The target is an antitoxin SocA-like Panacea domain-containing protein from bacteria, and the binder is a nanobody of 115 residues. Both the structures and the shifts in binding described here are computed: a structure prediction model scores each variant's interface, and nothing is measured in a laboratory.

Target sequence: MYTAVDLSKYIVNKCVADGHPISNLQLQKILYYIQVEFLKQGKTAFTDQIEAWQFGPVVPNAYYYFCGFGAMRITEQYDGAAQPLAEDIDSIDNIVQEKSTMNPWQVVADTHRPGGAWESIYRDGEGNHQVIPLAVMRKLG

Starting binder sequence: EVQLVESGGGLVQTGDSLRLSCAASGSTAGIDQMAWFRQAPGKQRELVARVLDGGRTNYADFAKVRFTISRDTAKQTVYLQMSSLRPEDTAVYYCAVGNDIWSYWGQGTQVTVSS

Computed backbone of the complex, before any changes:
Amino acid sequence: MYTAVDLSKYIVNKCVADGHPISNLQLQKILYYIQVEFLKQGKTAFTDQIEAWQFGPVVPNAYYYFCGFGAMRITEQYDGAAQPLAEDIDSIDNIVQEKSTMNPWQVVADTHRPGGAWESIYRDGEGNHQVIPLAVMRKLG
Amino acid sequence: EVQLVESGGGLVQTGDSLRLSCAASGSTAGIDQMAWFRQAPGKQRELVARVLDGGRTNYADFAKVRFTISRDTAKQTVYLQMSSLRPEDTAVYYCAVGNDIWSYWGQGTQVTVSS
């Protein structure tokens, strides 16, 4: 439906416009929760893969686009952002607003929950940077 | 904390090769990646290439054919071999180390490619 990068541009632009710019770390968790929400609705937000990294799920295609900011908040606004469909926009915006205003480390901790999708792949580092399959996210996400 | 010292930048001509080096020193606890980034004037800093502790690499599209990242784990050193340089490769090149967050950055080394 969308690409992870184009959706990320939408998220980043919205957060800047709302006065709450986010870091790449926060962006990756937001992308993860959007995909989990779409899977609950029987669809996908993007086909880009999600991997289990040390600080939770990461979408590498989006990660590498924004990683030049390091630990800093992303303050740029981007052309070519996704235009979410009317049926999608409430789900996306609700997640963005909720997760972007939480303590980022609490969001990371939430993705680490026992029995969850990330933990099942990361396995105390054995699965570092391994793909979290859609089926796993659907079941355990 | 980690200190990063880059070297190898300079002025070269179109078609030349150049090898950048970055020596890391200090505590590497929690670090699983080393990378090269670049920033041209007026542009966002962008990944060139990164290497994981296990040796897996990722490259930006512009770098896949012409650039090679490698590392010497014993020396905590990462290299960027750049070939067939073009004027659009002109940028400050930064070494970085980190994990999900790139927390440690070098001062940068200027690479200038004349036509």

Residues are numbered sequentially along each chain, not by an antibody scheme.

How does the starting design sit? Its framework lies against a helical stretch of the target: the binder's Phe37 touches the target's Cys67 and Gly68, Leu47 touches Tyr64, and Gln44 and Arg45 hydrogen-bond to the backbones of Tyr65 and Gly68. CDR2 adds Arg50 on Tyr64, and Arg56 in a salt bridge with Glu51. CDR1 offers Asp32, hydrogen-bonded to Asn128. CDR3 reaches a loop containing Trp53, Gln54 and Phe55, while its Ile101 meets Phe55, Ala71 and the target's own Trp105.

Each variant is built from the best design so far, called the parent. The starting design is the first parent.

## Asp100→Leu

What happens when an acid in CDR3 becomes a greasy side chain? The binder's Asp100 touches the target's Trp53, Gln54 and Phe55. Its side chain hydrogen-bonds to the backbone of Phe55, and its own backbone hydrogen-bonds to Tyr63.

Prediction: the change is computed to be strongly unfavorable, and the parent stays. The model cannot place Leu100 reliably, so its contacts can't be read. A likely reason is that leucine has neither the charge nor the hydrogen-bonding ability of aspartate's side chain.

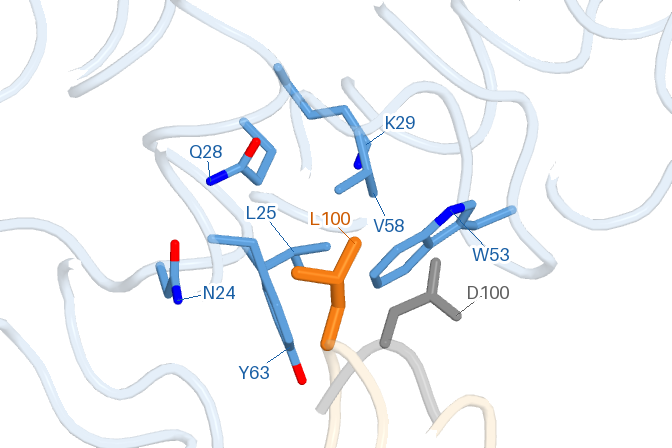
Close-up of Asp100→Leu, with the old side chain in gray, the new one in orange and target residues including Leu25, Lys29, Trp53 and Tyr63 in blue. The close-ups each come from a single predicted structure, whose polar contacts are dashed; only those that persist from model to model count as bonds in the text.

## Arg50→Tyr with Asn99→Leu

Can two polar residues give way to an aromatic and an aliphatic one? In CDR2, Arg50 contacts the target's Tyr64 and hydrogen-bonds to it. In CDR3, Asn99 touches Phe55, and its backbone hydrogen-bonds to Tyr63.

Prediction: this variant is predicted to bind far worse, so neither change is kept. Again the model gives no trustworthy position for the new side chains. Both changes remove polar groups, which may matter, but the pair can't be split into separate effects.

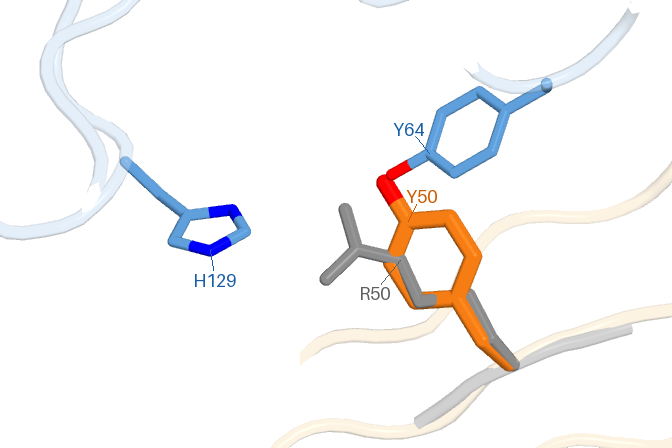
Close-up of Arg50→Tyr, the variant laid onto the earlier design's pose, with the target's Tyr64 and His129.

## Arg50→Met with Asp100→Glu

What if position 50 loses its charge while position 100 keeps its own on a longer side chain? The parent's Arg50 still holds Tyr64, and Asp100 still sits among Trp53, Gln54 and Phe55.

Prediction: together the changes are predicted to be advantageous, and both are carried forward. Met50 now touches Tyr63 and Tyr64. Glu100 contacts Leu25, Trp53, Phe55 and Tyr63, forms a salt bridge with Lys29, and keeps its backbone hydrogen bond to Tyr63. Glutamate's extra length may help it meet the lysine, though the gain belongs to the pair.

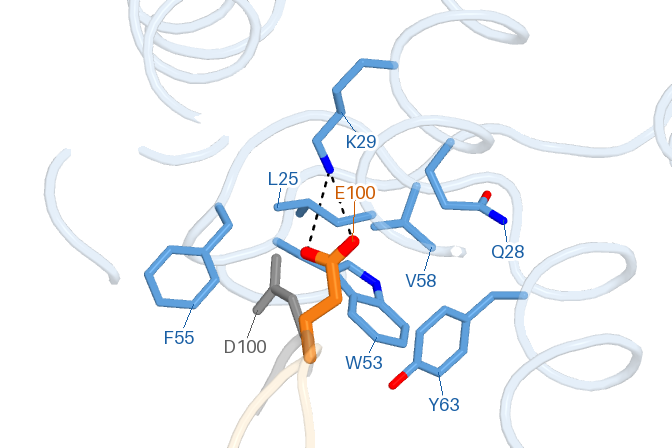
Close-up of Asp100→Glu, with the target's Leu25, Lys29, Trp53, Phe55 and Tyr63 among the residues drawn.

## Asp32→His with Glu100→Val

Now two acids are replaced at once. In the parent, CDR1's Asp32 hydrogen-bonds to Asn128 and His129 of the target, while Glu100 has its salt bridge with Lys29 and its contacts with Leu25, Trp53, Phe55 and Tyr63. Does the interface survive?

Prediction: the double change is computed to be highly unfavorable, and the parent is unchanged. No dependable placement emerges for either new residue. Losing negative charge near Lys29 is a plausible contributor, but nothing here separates position 100 from position 32.

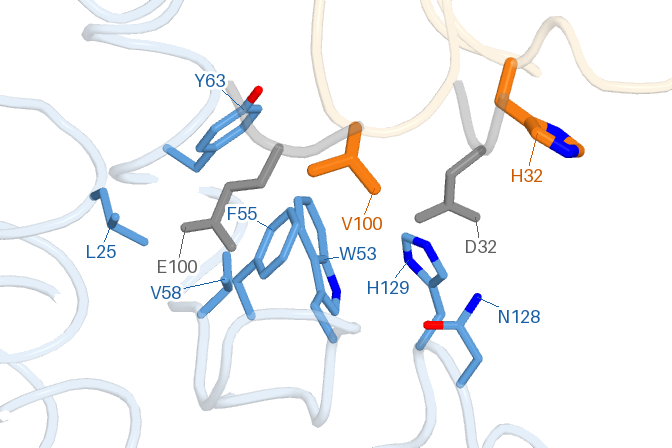
Close-up of Glu100→Val and Asp32→His, with target residues including Trp53, Phe55, Asn128 and His129.

## Ala29→Leu

Can a residue that doesn't touch the target matter? Ala29 lies in CDR1 and has no steady target contact.

Prediction: the variant is predicted to bind better, and Leu29 joins the parent. Yet Leu29 has no steady target contact either. Elsewhere, Gln44 regains hydrogen bonds to the backbone of Tyr65 and to Tyr78, and Arg45 touches Gly68, while Asp32 and Gln33 lose hydrogen bonds to Asn128 and Tyr63. The effect may be indirect, through the larger side chain's influence on the binder itself; the contacts don't settle it.

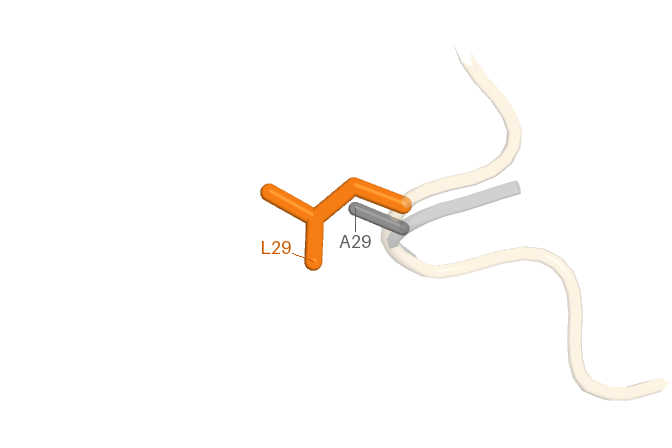
Close-up of Ala29→Leu, the old binder laid onto the new pose, with no target residue close enough to be drawn.

## Glu100→Gln

Here is a clean test of charge: glutamine is nearly the same size as glutamate but neutral. In this parent, Glu100 touches Trp53 and Phe55, its side chain hydrogen-bonds to the backbone of Phe55, and its backbone hydrogen-bonds to Tyr63. What does removing the charge do?

Prediction: the change is predicted to be severely damaging, and Glu100 stays. Curiously, Gln100 shows the very same contacts, so these don't explain the result. The missing negative charge is the likeliest reason, with the target's Lys29 nearby.

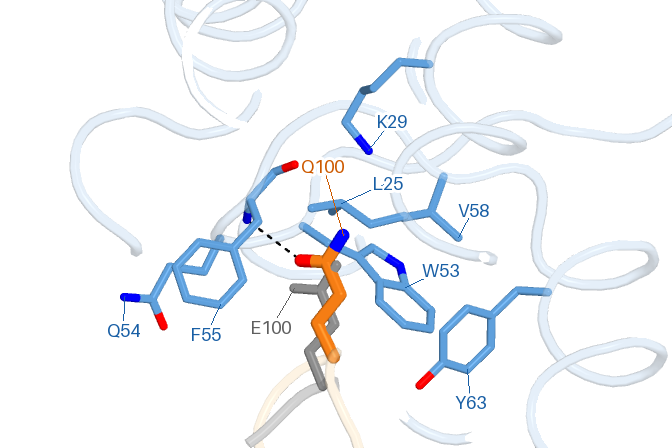
Close-up of Glu100→Gln, with target residues including Lys29, Trp53, Phe55 and Tyr63.

## Glu100→Thr with Ile101→Leu

Would a shorter polar residue do at 100, beside a reshaped aliphatic one at 101? Glu100 has the contacts just described; Ile101 lies against the target's Phe55, Ala71 and Trp105.

Prediction: this pair is computed to be unfavorable, and the parent stands. Thr100 still meets Trp53 and Tyr63 but loses Phe55. Leu101 keeps its neighbors and adds Leu25. Threonine is shorter than glutamate and uncharged, which may account for some of the loss, but the two changes are not tested apart.

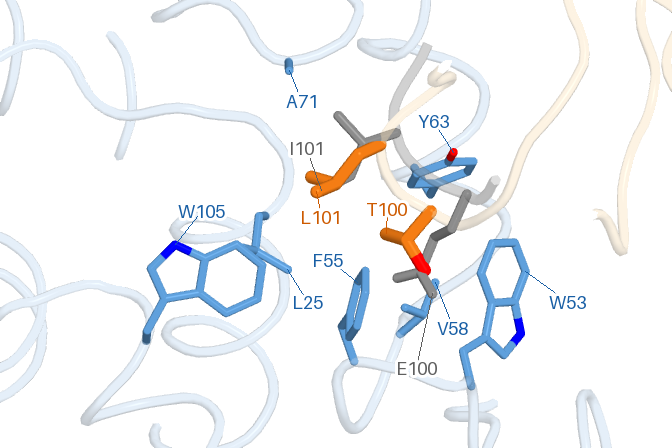
Close-up of Ile101→Leu and Glu100→Thr, with target residues including Leu25, Trp53, Phe55, Ala71 and Trp105.

## Glu100→Asp

Suppose the charge stays and only the length shrinks. Does aspartate do as well as glutamate in the current parent, where Glu100 touches Trp53 and Phe55?

Prediction: the variant is predicted to bind worse, and glutamate is retained. Asp100 keeps both hydrogen bonds and even adds a contact with Gln54, so local contacts don't reveal the cost. Away from the site, Gln44 loses its hydrogen bond to the backbone of Tyr65. The shorter reach of aspartate is a reasonable inference: charge alone seems not to be enough.

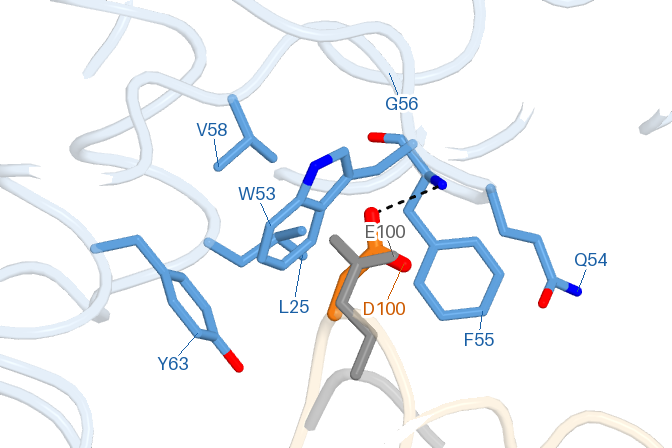
Close-up of Glu100→Asp, with target residues including Trp53, Gln54, Phe55 and Tyr63.

## Gly98→Leu

What if a bare CDR3 glycine gains a bulky side chain? Gly98 has no steady contact with the target.

Prediction: the change is predicted to be damaging, and it is dropped. Leu98 does gain contact with Tyr63, but Glu100 loses its backbone hydrogen bond to that same tyrosine, and Asn99 loses its hydrogen bond to Gln54. The added bulk probably disturbs the neighboring CDR3 residues.

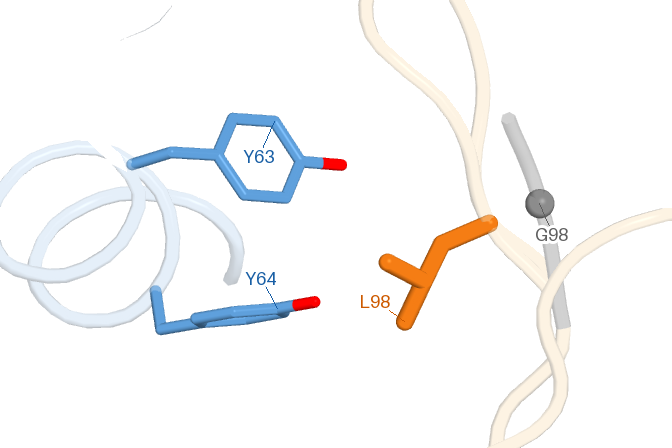
Close-up of Gly98→Leu, the old binder laid onto the new pose, with the target's Tyr63 and Tyr64.

## Ile31→Phe

Position 31, in CDR1, is another site without steady target contact. Does a larger, aromatic side chain help there?

Prediction: it is computed to be unfavorable, so Ile31 remains. Phe31 makes no steady contact either, but the whole pose shifts. Asp32 and Gln33 gain hydrogen bonds to Asn128 and Tyr63, while Gln44 loses those to the backbone of Tyr65 and to Tyr78. Phenylalanine's size may drive the shift, though the contacts cannot prove it.

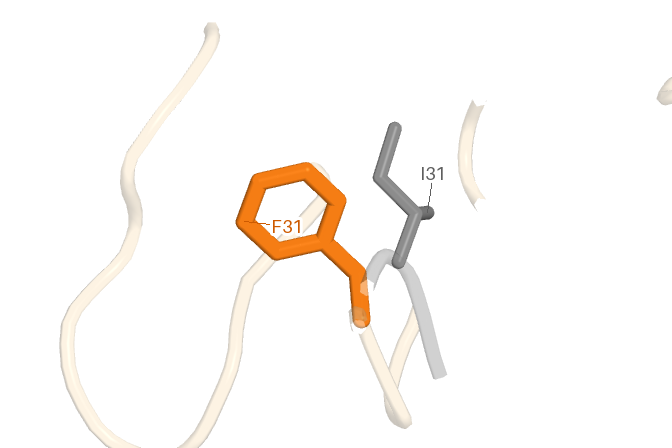
Close-up of Ile31→Phe, the old binder laid onto the new pose, with no target residue close enough to be drawn.

## Ile101→Glu

An acid serves at position 100; would one serve next door? Ile101 touches the target's Phe55, Ala71 and Trp105.

Prediction: the variant is predicted to bind worse, and Ile101 is kept. Glu101 touches Leu25 and Ala71, and gains a backbone-to-backbone hydrogen bond with Ala71, but gives up both aromatic partners. A charged side chain is likely a poor match for such nonpolar surroundings.

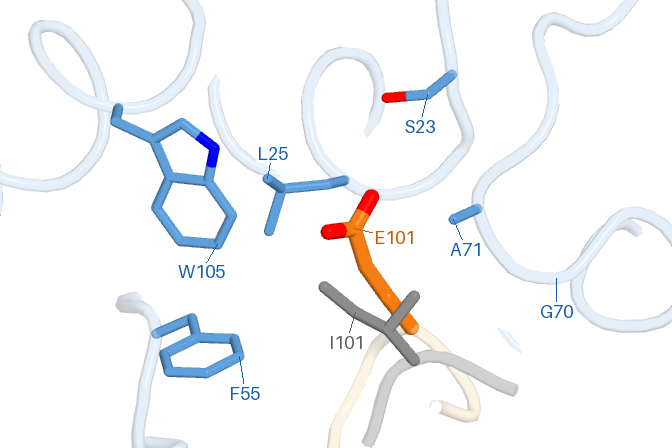
Close-up of Ile101→Glu, with target residues including Leu25, Phe55, Ala71 and Trp105.

## Met50→Trp with Ile101→Tyr

Do big aromatic side chains grip better? Met50 touches Tyr64, and Ile101 sits against Phe55, Ala71 and Trp105 of the target.

Prediction: the pair is predicted to be strongly damaging, and the parent persists. Trp50 still meets Tyr64, and Tyr101 keeps all its neighbors and adds Leu25. Even so, Glu100 loses its hydrogen bond to the backbone of Phe55, and the binder's Trp105 loses Gly68. Too much bulk is a fair guess, but which residue is to blame stays open.

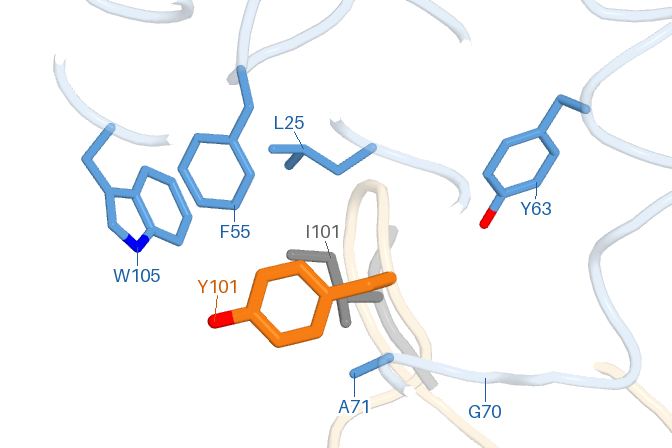
Close-up of Ile101→Tyr, with target residues including Leu25, Phe55, Ala71 and Trp105.

## Asn58→Tyr with Asn99→Gln

What about two asparagines, one in CDR2 and one in CDR3? Asn58 hydrogen-bonds to Tyr64, and Asn99 to Gln54.

Prediction: the pair is predicted to be tolerated, with no real difference from the parent, which is therefore retained. Tyr58 swaps the hydrogen bond for direct contact with Tyr64, while Gln99 keeps its bond to Gln54. Glutamine carries the same polar group as asparagine, which may explain why position 99 accepts it.

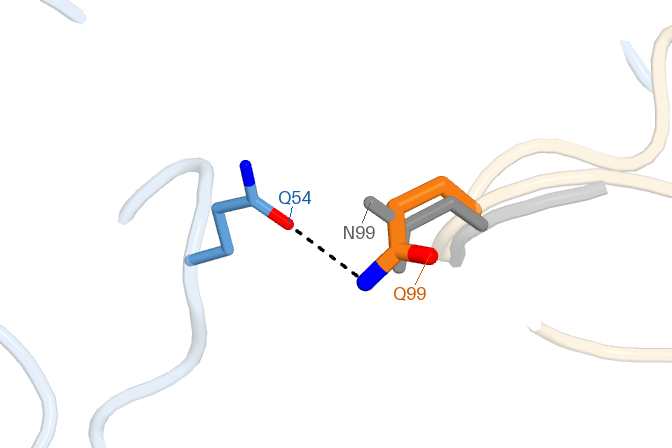
Close-up of Asn99→Gln, with the target's Gln54.

## Trp102→Phe

Is a smaller aromatic ring, with no hydrogen-bonding group, a loss or a gain? Trp102 in CDR3 hydrogen-bonds to the target's Tyr63.

Prediction: the change is predicted to be advantageous, and Phe102 enters the parent. It gives up that bond and touches Cys67 instead. Gln33 now hydrogen-bonds to Tyr63, and Asp32 to His129, although Glu100 loses its hydrogen bond to the backbone of Phe55. The smaller, nonpolar ring may simply fit better beside Cys67.

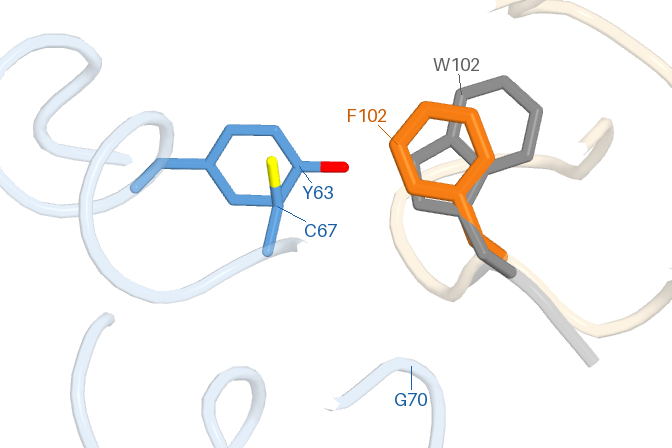
Close-up of Trp102→Phe, with the target's Tyr63, Cys67 and Gly70.

## Asn58→Ser

Finally, how particular is position 58 when changed alone? In the present parent, Asn58 rests against Tyr64.

Prediction: serine is predicted to be tolerated, about level with the parent, so asparagine stays. Ser58 keeps the contact and adds a hydrogen bond to Tyr64. Both are small and polar, which probably explains the near-equivalence.

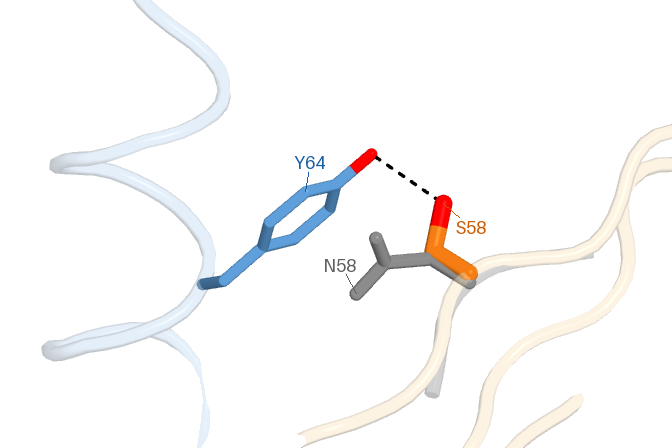
Close-up of Asn58→Ser, with the target's Tyr64.

## What this target wants

The best design is thus the Trp102→Phe variant, which also carries Arg50→Met, Asp100→Glu and Ala29→Leu. It is predicted to bind far better than the starting design, with a confidently modelled interface.

Final binder sequence: EVQLVESGGGLVQTGDSLRLSCAASGSTLGIDQMAWFRQAPGKQRELVAMVLDGGRTNYADFAKVRFTISRDTAKQTVYLQMSSLRPEDTAVYYCAVGNEIFSYWGQGTQVTVSS

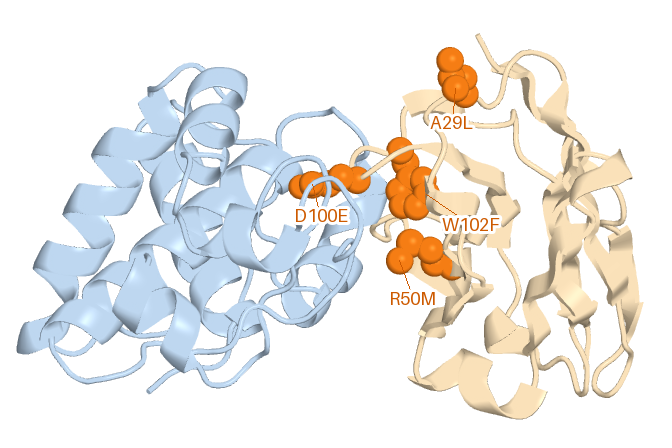
The whole final complex, target in pale blue and binder in pale orange, with the side chains that differ from the start shown as orange spheres.

The predictions favor, above all, a glutamate at position 100. In the final model it forms a salt bridge with Lys29 and touches Leu25, Trp53, Phe55 and Val58. Glutamine and aspartate, each tried alone, are both predicted to be worse, which points to a need for charge and length together. Leucine also fails against the original aspartate; valine and threonine fail too, but in company with other changes.

Beside it, position 101 favors a nonpolar side chain of moderate size against the target's Ala71 and Trp105. Glutamate is predicted to be worse there; leucine and tyrosine appear only in losing pairs, so their own effects are uncertain. Position 102 favors phenylalanine over tryptophan, next to Cys67.

At position 50, methionine against Tyr63 and Tyr64 belongs to the best design, but its share of the gain is never isolated. Tyrosine and tryptophan there both occur in poorly predicted pairs, reason for caution rather than a rule. Position 58 is forgiving, and position 99 appears to accept asparagine or glutamine.

Residues away from the target deserve care as well. The predictions favor leucine at 29, but not leucine at 98 or phenylalanine at 31. The framework contacts of Phe37, Gln44, Arg45 and Leu47 with the target's helical stretch, and the salt bridge from Arg56 to Glu51, are present at the start and at the end. None of these residues is varied, so keeping them is the prudent choice, not a tested one.